Client: The target is succinate dehydrogenase assembly factor 2 from Teredinibacter turnerae: MDINRLRWASRRGMLELDLVLLPFLENHFHSLNAEDQRFFETLLECEDQDLFNWFLRKNLPDDENLRRIVTIILSHTGLQDGR

The starting antibody Fv, numbered sequentially along each chain, is: VH: QVQLVQSGAEVKKPGSSVKVSCKASGYTISQYVTHWVRQAPGQGLEWIGYIFLALGVTEYNQKFKDKATITADESTNTAYMELSSLRSEDTAVYYCARFGYNHAYWGQGTLVTVSS VL: DIQMTQSPSTLSASVGDRVTITCSASSSVDFVHWYQQKPGKAPKLLIYTTDKLESGVPARFSGSGSGTEFTLTISSLQPDDFATYYCHQFSVSSSTFGQGTKVEVK

Here is the predicted structure of the unmutated complex.
């Protein structure tokens, strides 16, 4: 739950992912309940290829907890509606 | 098979404008950031800006904020960069690029020559 | 605004030499990428995310560094390696290339 560690983990080396994850962290992470904050931390352990597919190709993860947090992120970034 | 193909060389007079196109193939342009970079003769690489259509984000190097306009058309899978109020110091090769996870893809470059 | 300063600007070397190019950032950056460029060609990626080789790049190329100091090393220079090399960093708000290092025949 250290914000500086979260910022570091959210920088992926792919600008596409940074543009999704960093604004979400800065603007919405703190409004999540504790369980969804934990799901976000777990999401950051996933590979960049998986994150890209989930966010940009909208291939939602099979795991229920990851699917929940990915869906929350998509709803705040406009990718769900911005097609 | 990712490929970026740019429009041809342009010769322009000072004060005019130019629009350079960058057609992507092998991927959907809106899913990736497209960068524009220039290189004046005998000089290094200079970043102009990028567009990310998926998020509706455009970002510019402060130097080019009033010079360049970056757009894209998802229906033709093509990015564009327009340069206005051209001056001789704008003479350069202009590249579009996609910087990926473990790859970089560059267009072939478009020479824009500004001379009276 | 992050400046990237390469050293040296020009380097004269012979085939077989070990070549080291440094890139200094004006403030800490997460990753540096290295490009090779030959006259009339677009840049070619060599090293991504500081120390990972792009596919098809010979093992004589390596990268290292962190924070503000990064290096590209060619362990044994080959004729094909005479070119200009650029370091590159980017983030959501900026993208900066070093000024380039020309590696030329001694």
């Amino acid at each position: 739950m250290d914000i500086n560690r979260l910022r570091w983990a959210s920088r992926r080396g792919m600008l596409e992912l940074d543009l999704v994850l960093l604004p979400f962290l800065e603007n919405h992470f703190h409004s999540l309940n504790a369980e969804d904050q934990r799901f976000f931390e777990t999401l950051l352990e996933c590979e960049d290829q998986d994150l890209f597919n989930w966010f940009l190709r909208k291939n939602l993860p099979d795991d229920e907890n990851l699917r929940r947090i990915v869906t929350i992120i998509l709803s705040h970034t406009g990718l769900q509606d911005g097609r | 098979q990712v490929q970026l193909v740019q429009s041809g060389a342009e010769v322009k007079k000072p004060g005019s404008s130019v629009k350079v196109s960058c057609k992507a193939s092998g991927y959907t342009i809106s899913q990736y950031v497209t960068h524009w970079v220039r290189q004046a003769p005998g000089q290094g690489l200079e970043w102009i800006g990028y567009i990310f259509l998926a998020l509706g984000v455009t970002e510019y190097n402060q130097k080019f904020k009033d010079k360049a306009t970056i757009t894209a058309d998802e229906s033709t899978n093509t990015a564009y960069m327009e340069l206005s109020s051209l001056r001789s110091e704008d003479t350069a090769v202009y590249y579009c690029a996609r910087f990926g996870y473990n790859h970089a893809y560059w267009g072939q470059g478009t020479l824009v020559t500004v001379s009276s | 605004d992050i400046q990237m300063t390469q050293s040296p600007s020009t380097l004269s070397a012979s085939v077989g030499d070990r070549v080291t190019i440094t890139c200094s950032a004006s403030s800490s950056v997460d990753f540096v990428h290295w490009y090779q460029q030959k006259p009339g060609k677009a840049p070619k990626l060599l090293i991504y995310t500081t120390d990972k080789l792009e596919s098809g790049v010979p093992a004589r190329f390596s990268g290292s560094g962190s924070g503000t100091e990064f290096t590209l090393t060619i362990s044994s220079l080959q004729p094909d390696d005479f070119a200009t090399y650029y370091c590159h960093q980017f983030s959501v708000s900026s993208s900066t290339f070093g000024q380039g290092t020309k590696v030329e025949v001694k």

Consultant: Every structure and effect described here comes from a computer model's assessment of the interface, not from measurement.

Client: The first round pairs VH V33Q with VL F90Y. What happens?

Consultant: VH V33 rests against target L15 and E16, with a backbone hydrogen bond to E16, and VL F90 also contacts L15. The pair is predicted to be strongly deleterious. No reliable binding arrangement emerges. Both substitutions add polarity beside a leucine, which may be unwelcome, but their effects can't be separated.

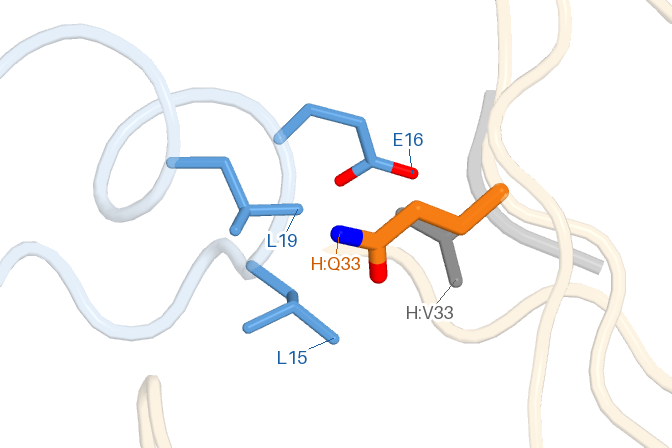
VH V33Q overlaid on the starting pose near target L15, E16 and L19, with the old side chain gray, the new one orange and target residues blue. Here and below, any dashes link polar atoms that lie close in one sampled model; some don't hold up in repeat predictions, and the text doesn't count them.

Client: What about VH Y32G with VL F31Y?

Consultant: VH Y32 lies against target F52 and hydrogen-bonds to R57, while VL F31 meets target R12 and G13. This round is predicted to diminish binding. The glycine only grazes target E16, and the tyrosine finds no lasting contact, so lost aromatic packing at either site could be responsible.

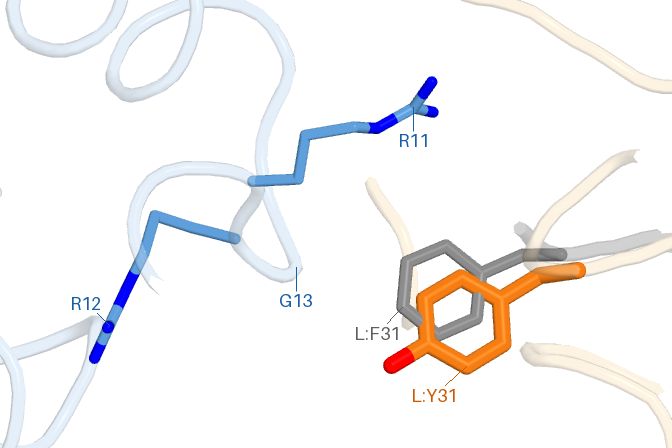
VL F31Y with target R11, R12 and G13.

Client: And VH Y32M with VH F52R?

Consultant: Y32 has those same partners, and VH F52 sits against target E16, L19 and L56. A sharp drop in binding is predicted. The model cannot place this variant with confidence. Putting a charge between leucines is a plausible cause, though the methionine may contribute.

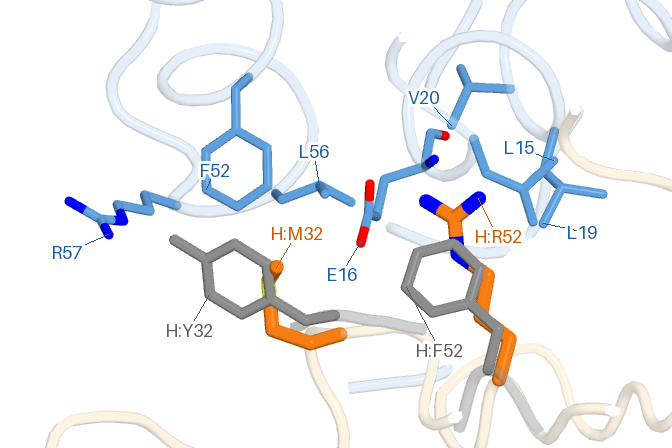
VH Y32M and F52R overlaid on the starting pose near target E16, L19, F52, L56 and R57.

Client: How do VH Q31L and VL V92I fare?

Consultant: VH Q31 only brushes target E16, F52, L56 and R57, while VL V92 contacts target L15, D18 and L19. Together they are predicted to be beneficial, and this design becomes the current lead. VH L31 settles against target L56 and R57, and VL I92 keeps the valine's partners. VH Y101 gains a hydrogen bond to target R11, although VH Y32 loses its bond to R57. Extra nonpolar surface probably helps, at one site or both.

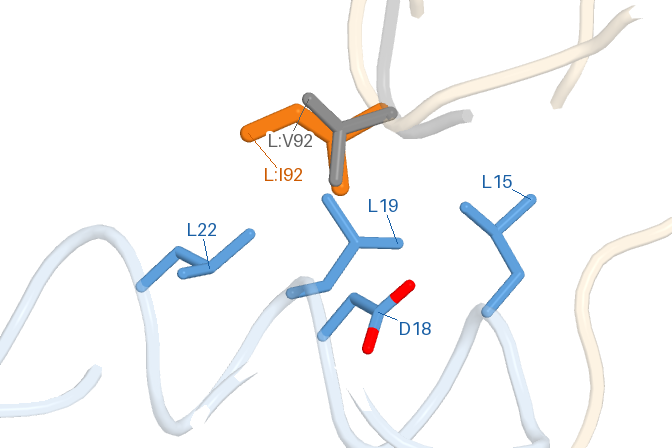
VL V92I with target L15, D18, L19 and L22.

Client: Building on that, what do VH V33R and VH A54G do?

Consultant: V33 sits against target L15 and E16, whereas A54 is only in glancing contact with target L56 and L79. The combination is predicted to be highly deleterious. It yields no dependable pose. Arginine may be too bulky for the valine's place, but glycine could also loosen the loop.

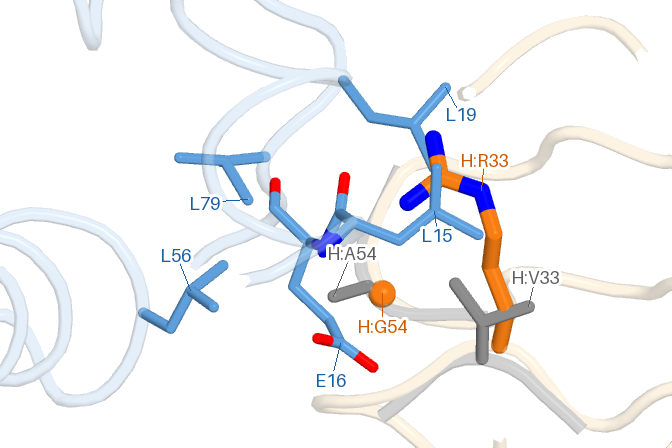
VH V33R and A54G overlaid on the lead's pose near target L15, E16, L19, L56 and L79.

Client: What about VH Y50A alone?

Consultant: In the current lead, Y50 leans on target L19. The substitution is predicted to diminish binding greatly. Alanine makes no stable contact, VH L55 loses target L79, and VH Y101 loses target R11 and R12, despite some new contacts elsewhere. The ring probably both covers L19 and supports the surrounding loops.

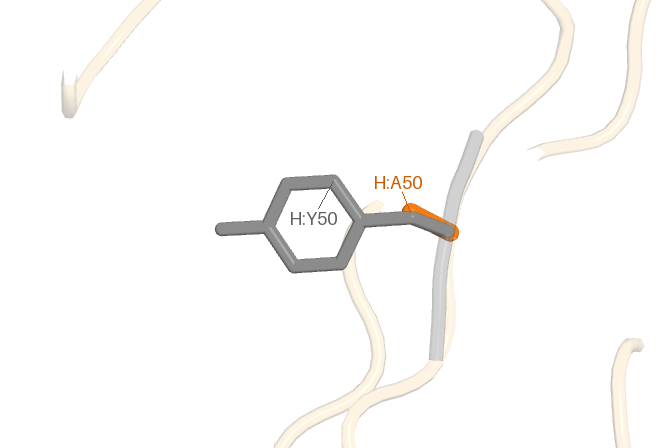
VH Y50A, with the earlier binder overlaid on the variant's pose and no target residue near enough to draw.

Client: Next is VH Y32D with VL I92A.

Consultant: VH Y32 now contacts target E16 and F52, and VL I92 covers target L15, D18 and L19. The predicted effect is strongly deleterious. The aspartate forms a salt bridge with target R57 but also sits near the negative E16, while the alanine scarcely reaches target L15 and L19. Repulsion and lost packing likely outweigh the salt bridge.

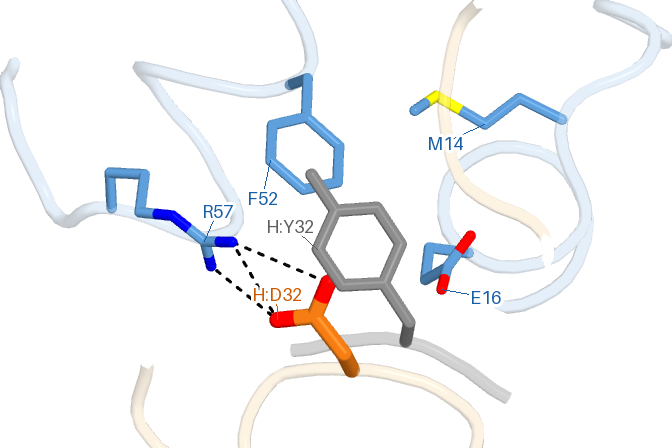
VH Y32D with target M14, E16, F52 and R57.

Client: And VL F90L?

Consultant: F90 contacts target L15 and makes a backbone hydrogen bond to R11. Leucine is predicted to boost binding, so it joins the current lead. It keeps L15 without that bond. VH Y101 shifts from target R11 and R12 toward L15 and D18, and VL I92 trades target L15 for P23. A smaller nonpolar side chain may let its neighbors settle more favorably.

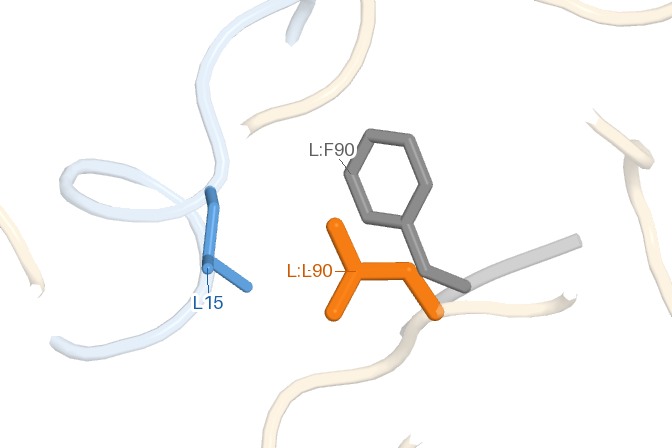
VL F90L with target L15.

Client: What comes of VH V57K with VL F31D?

Consultant: Neither original residue touches the target consistently in the current lead. This pair is predicted to be beneficial, and both substitutions carry forward. VH K57 reaches target L19, presumably through its hydrocarbon stem, while VL D31 still has no regular partner. Aspartate might suit the positive charge around target R11 and R12, but no contact shows that, and neither substitution can take sole credit.

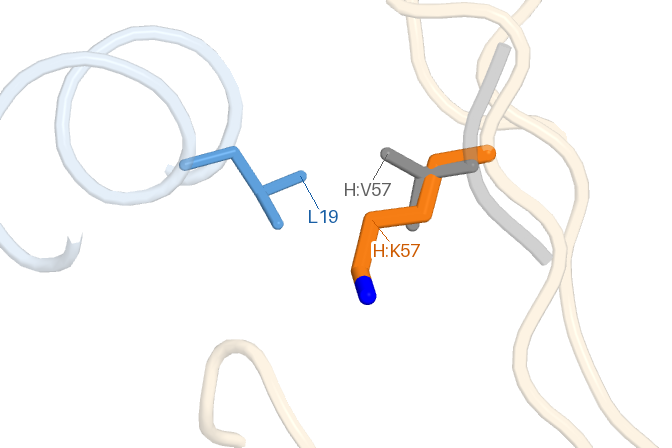
VH V57K with target L19.

Client: How does VH F52S do?

Consultant: The phenylalanine spans target E16, L19 and L56. Serine is predicted to diminish binding. It holds none of those contacts, and VH L31 also loses target L56. A new backbone hydrogen bond from VH A54 to target K58 apparently cannot make up for the missing ring.

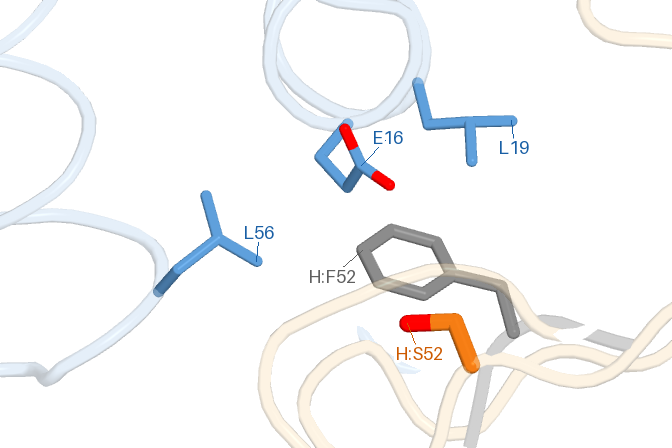
VH F52S with target E16, L19 and L56.

Client: What about VH Y50R with VH F52Y?

Consultant: Both original rings contact target L19, and VH F52 also meets E16 and L56. This round is predicted to be severely deleterious. The variant's placement is too uncertain to read contacts from. A charge and a hydroxyl may each sit poorly on this leucine-rich surface.

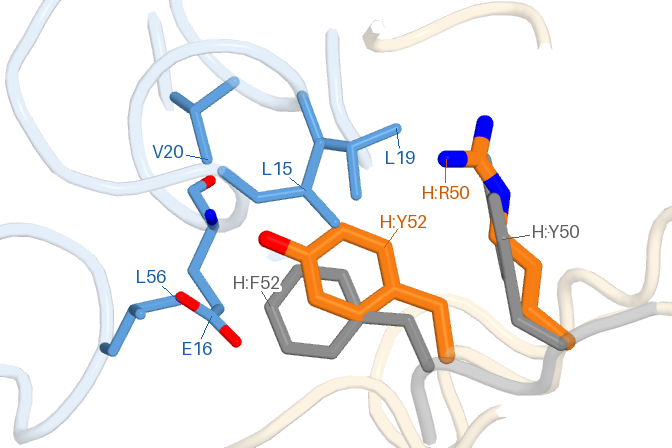
VH Y50R and F52Y overlaid on the lead's pose near target L15, E16, L19, V20 and L56.

Client: And VH Y32N with VH L55Y?

Consultant: Y32 rests on target E16 and F52, while L55 nestles among target L19, V20, T77 and L79. Predicted binding is greatly diminished. Asparagine only skims the old partners, and the new tyrosine contacts target G78 in place of the leucine's cluster. Both sites lose packing, so both may contribute.

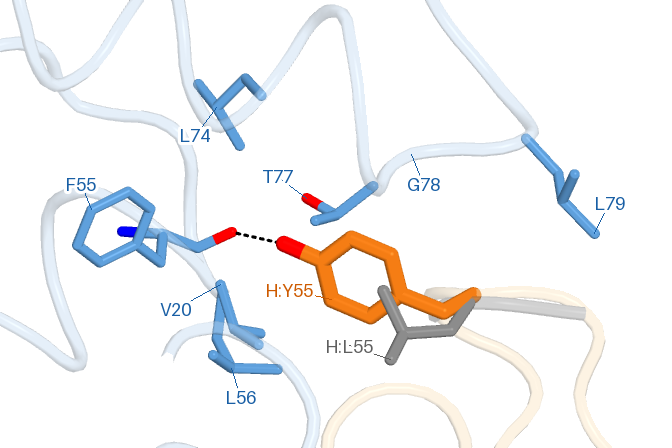
VH L55Y with target V20, L56, T77, G78 and L79.

Client: What does VH L55F do by itself?

Consultant: It replaces the same leucine, lodged among target L19, V20, T77 and L79. The substitution is predicted to be deleterious. Phenylalanine keeps V20 and T77 and reaches target L56 and L74, but gives up L19 and L79. Since it is still nonpolar, shape seems to matter here.

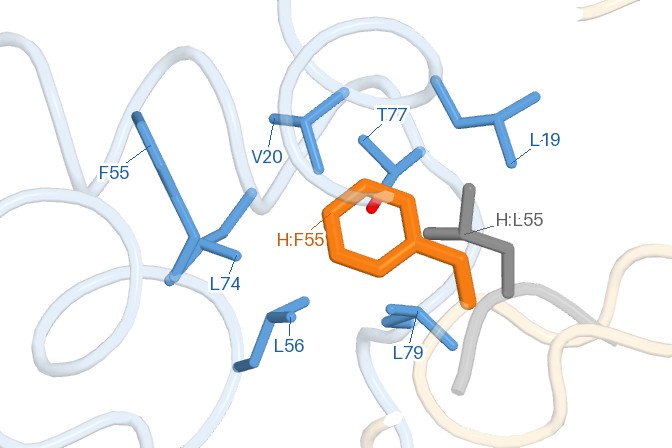
VH L55F with target L19, V20, L56, L74, T77 and L79.

Client: How about VH L55M with VL I92Y?

Consultant: VH L55 occupies that cluster, and VL I92 lies along target D18, L19, L22 and P23. Together these are predicted to diminish binding. Methionine misses target L79, while tyrosine keeps the isoleucine's partners. Elsewhere, VH K57 loses target L19 and VL D30 loses its packing against target R11. Either new shape could be disturbing the fit.

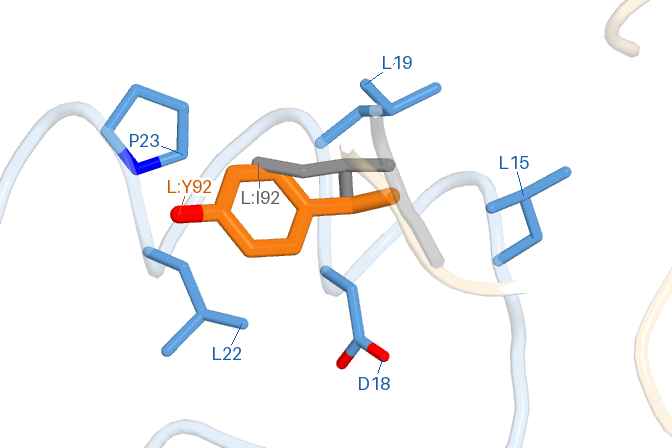
VL I92Y with target L15, D18, L19, L22 and P23.

Client: And VH Y32F?

Consultant: The tyrosine contacts target E16 and F52. Removing its hydroxyl is predicted to be neutral, and the current lead keeps Y32. Phenylalanine has the same partners, which suggests the ring does the work. That fits the earlier glycine, methionine, aspartate and asparagine variants, although each carried a second substitution.

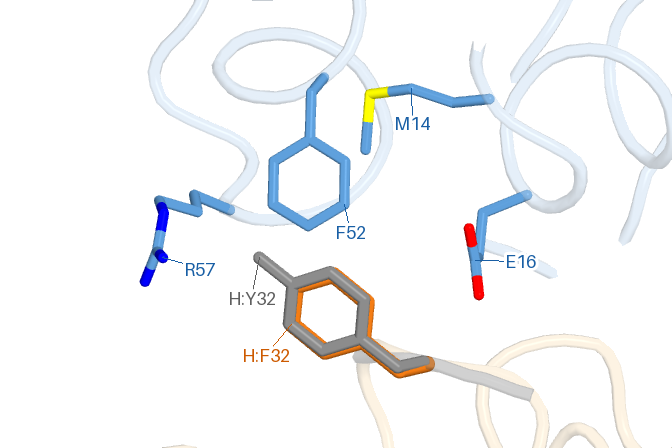
VH Y32F with target M14, E16, F52 and R57.

Client: What about VH V33R on its own?

Consultant: V33 still sits against target L15 and E16, with its backbone bonded to E16. Arginine is predicted to be strongly deleterious. Again no trustworthy pose appears, this time without A54G. Together with the glutamine variant, this suggests that a long polar side chain doesn't fit, even with an acidic partner nearby.

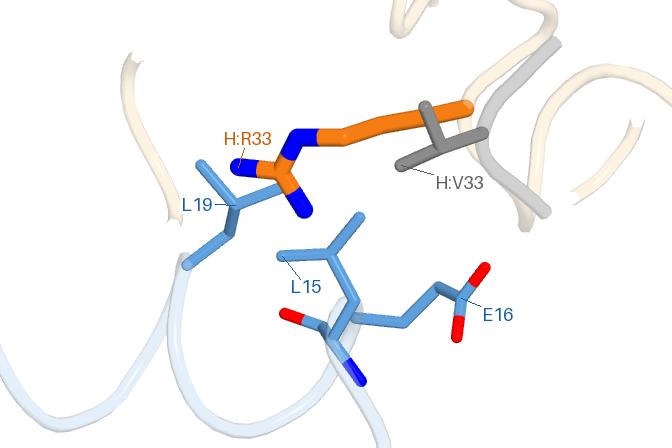
VH V33R overlaid on the lead's pose near target L15, E16 and L19.

Client: Which design comes out best overall?

Consultant: The one carrying VH Q31L and V57K with VL F31D, F90L and V92I. It is predicted to bind far better than the start, with a confidently modelled interface. Its sequence is: VH: QVQLVQSGAEVKKPGSSVKVSCKASGYTISLYVTHWVRQAPGQGLEWIGYIFLALGKTEYNQKFKDKATITADESTNTAYMELSSLRSEDTAVYYCARFGYNHAYWGQGTLVTVSS VL: DIQMTQSPSTLSASVGDRVTITCSASSSVDDVHWYQQKPGKAPKLLIYTTDKLESGVPARFSGSGSGTEFTLTISSLQPDDFATYYCHQLSISSSTFGQGTKVEVK

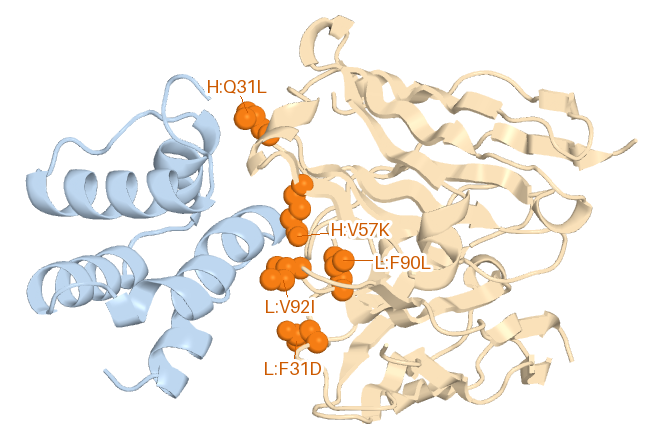
The whole final complex, with the target pale blue, the binder pale orange and side chains that differ from the start as orange spheres.

Client: So what does this target want from a binder?

Consultant: The predictions favor closely fitted nonpolar packing on the target helix carrying L15, E16 and L19, and on nearby F52 and L56. In VH, that means a compact valine at 33, aromatic rings at 32, 50 and 52, and leucine at 55 to reach target L19, V20, T77 and L79. In VL, leucine is preferred to phenylalanine at 90, against target L15. VH L31 with VL I92, and VH K57 with VL D31, are supported only as pairs.

Polar anchors complete the modelled interface: the VH V33 backbone bonds to target E16, VH Y101 bonds to target D18, and VL D30 forms a salt bridge with target R11.

The predictions argue against long polar side chains at VH 33, small ones at VH 50 or 52, and rings at VH 55. Variants with arginine at VH 50 or 52, or without a ring at VH 32, also fare poorly, though always alongside another substitution. A charged target residue nearby is not reason enough to give up a well-fitted nonpolar contact.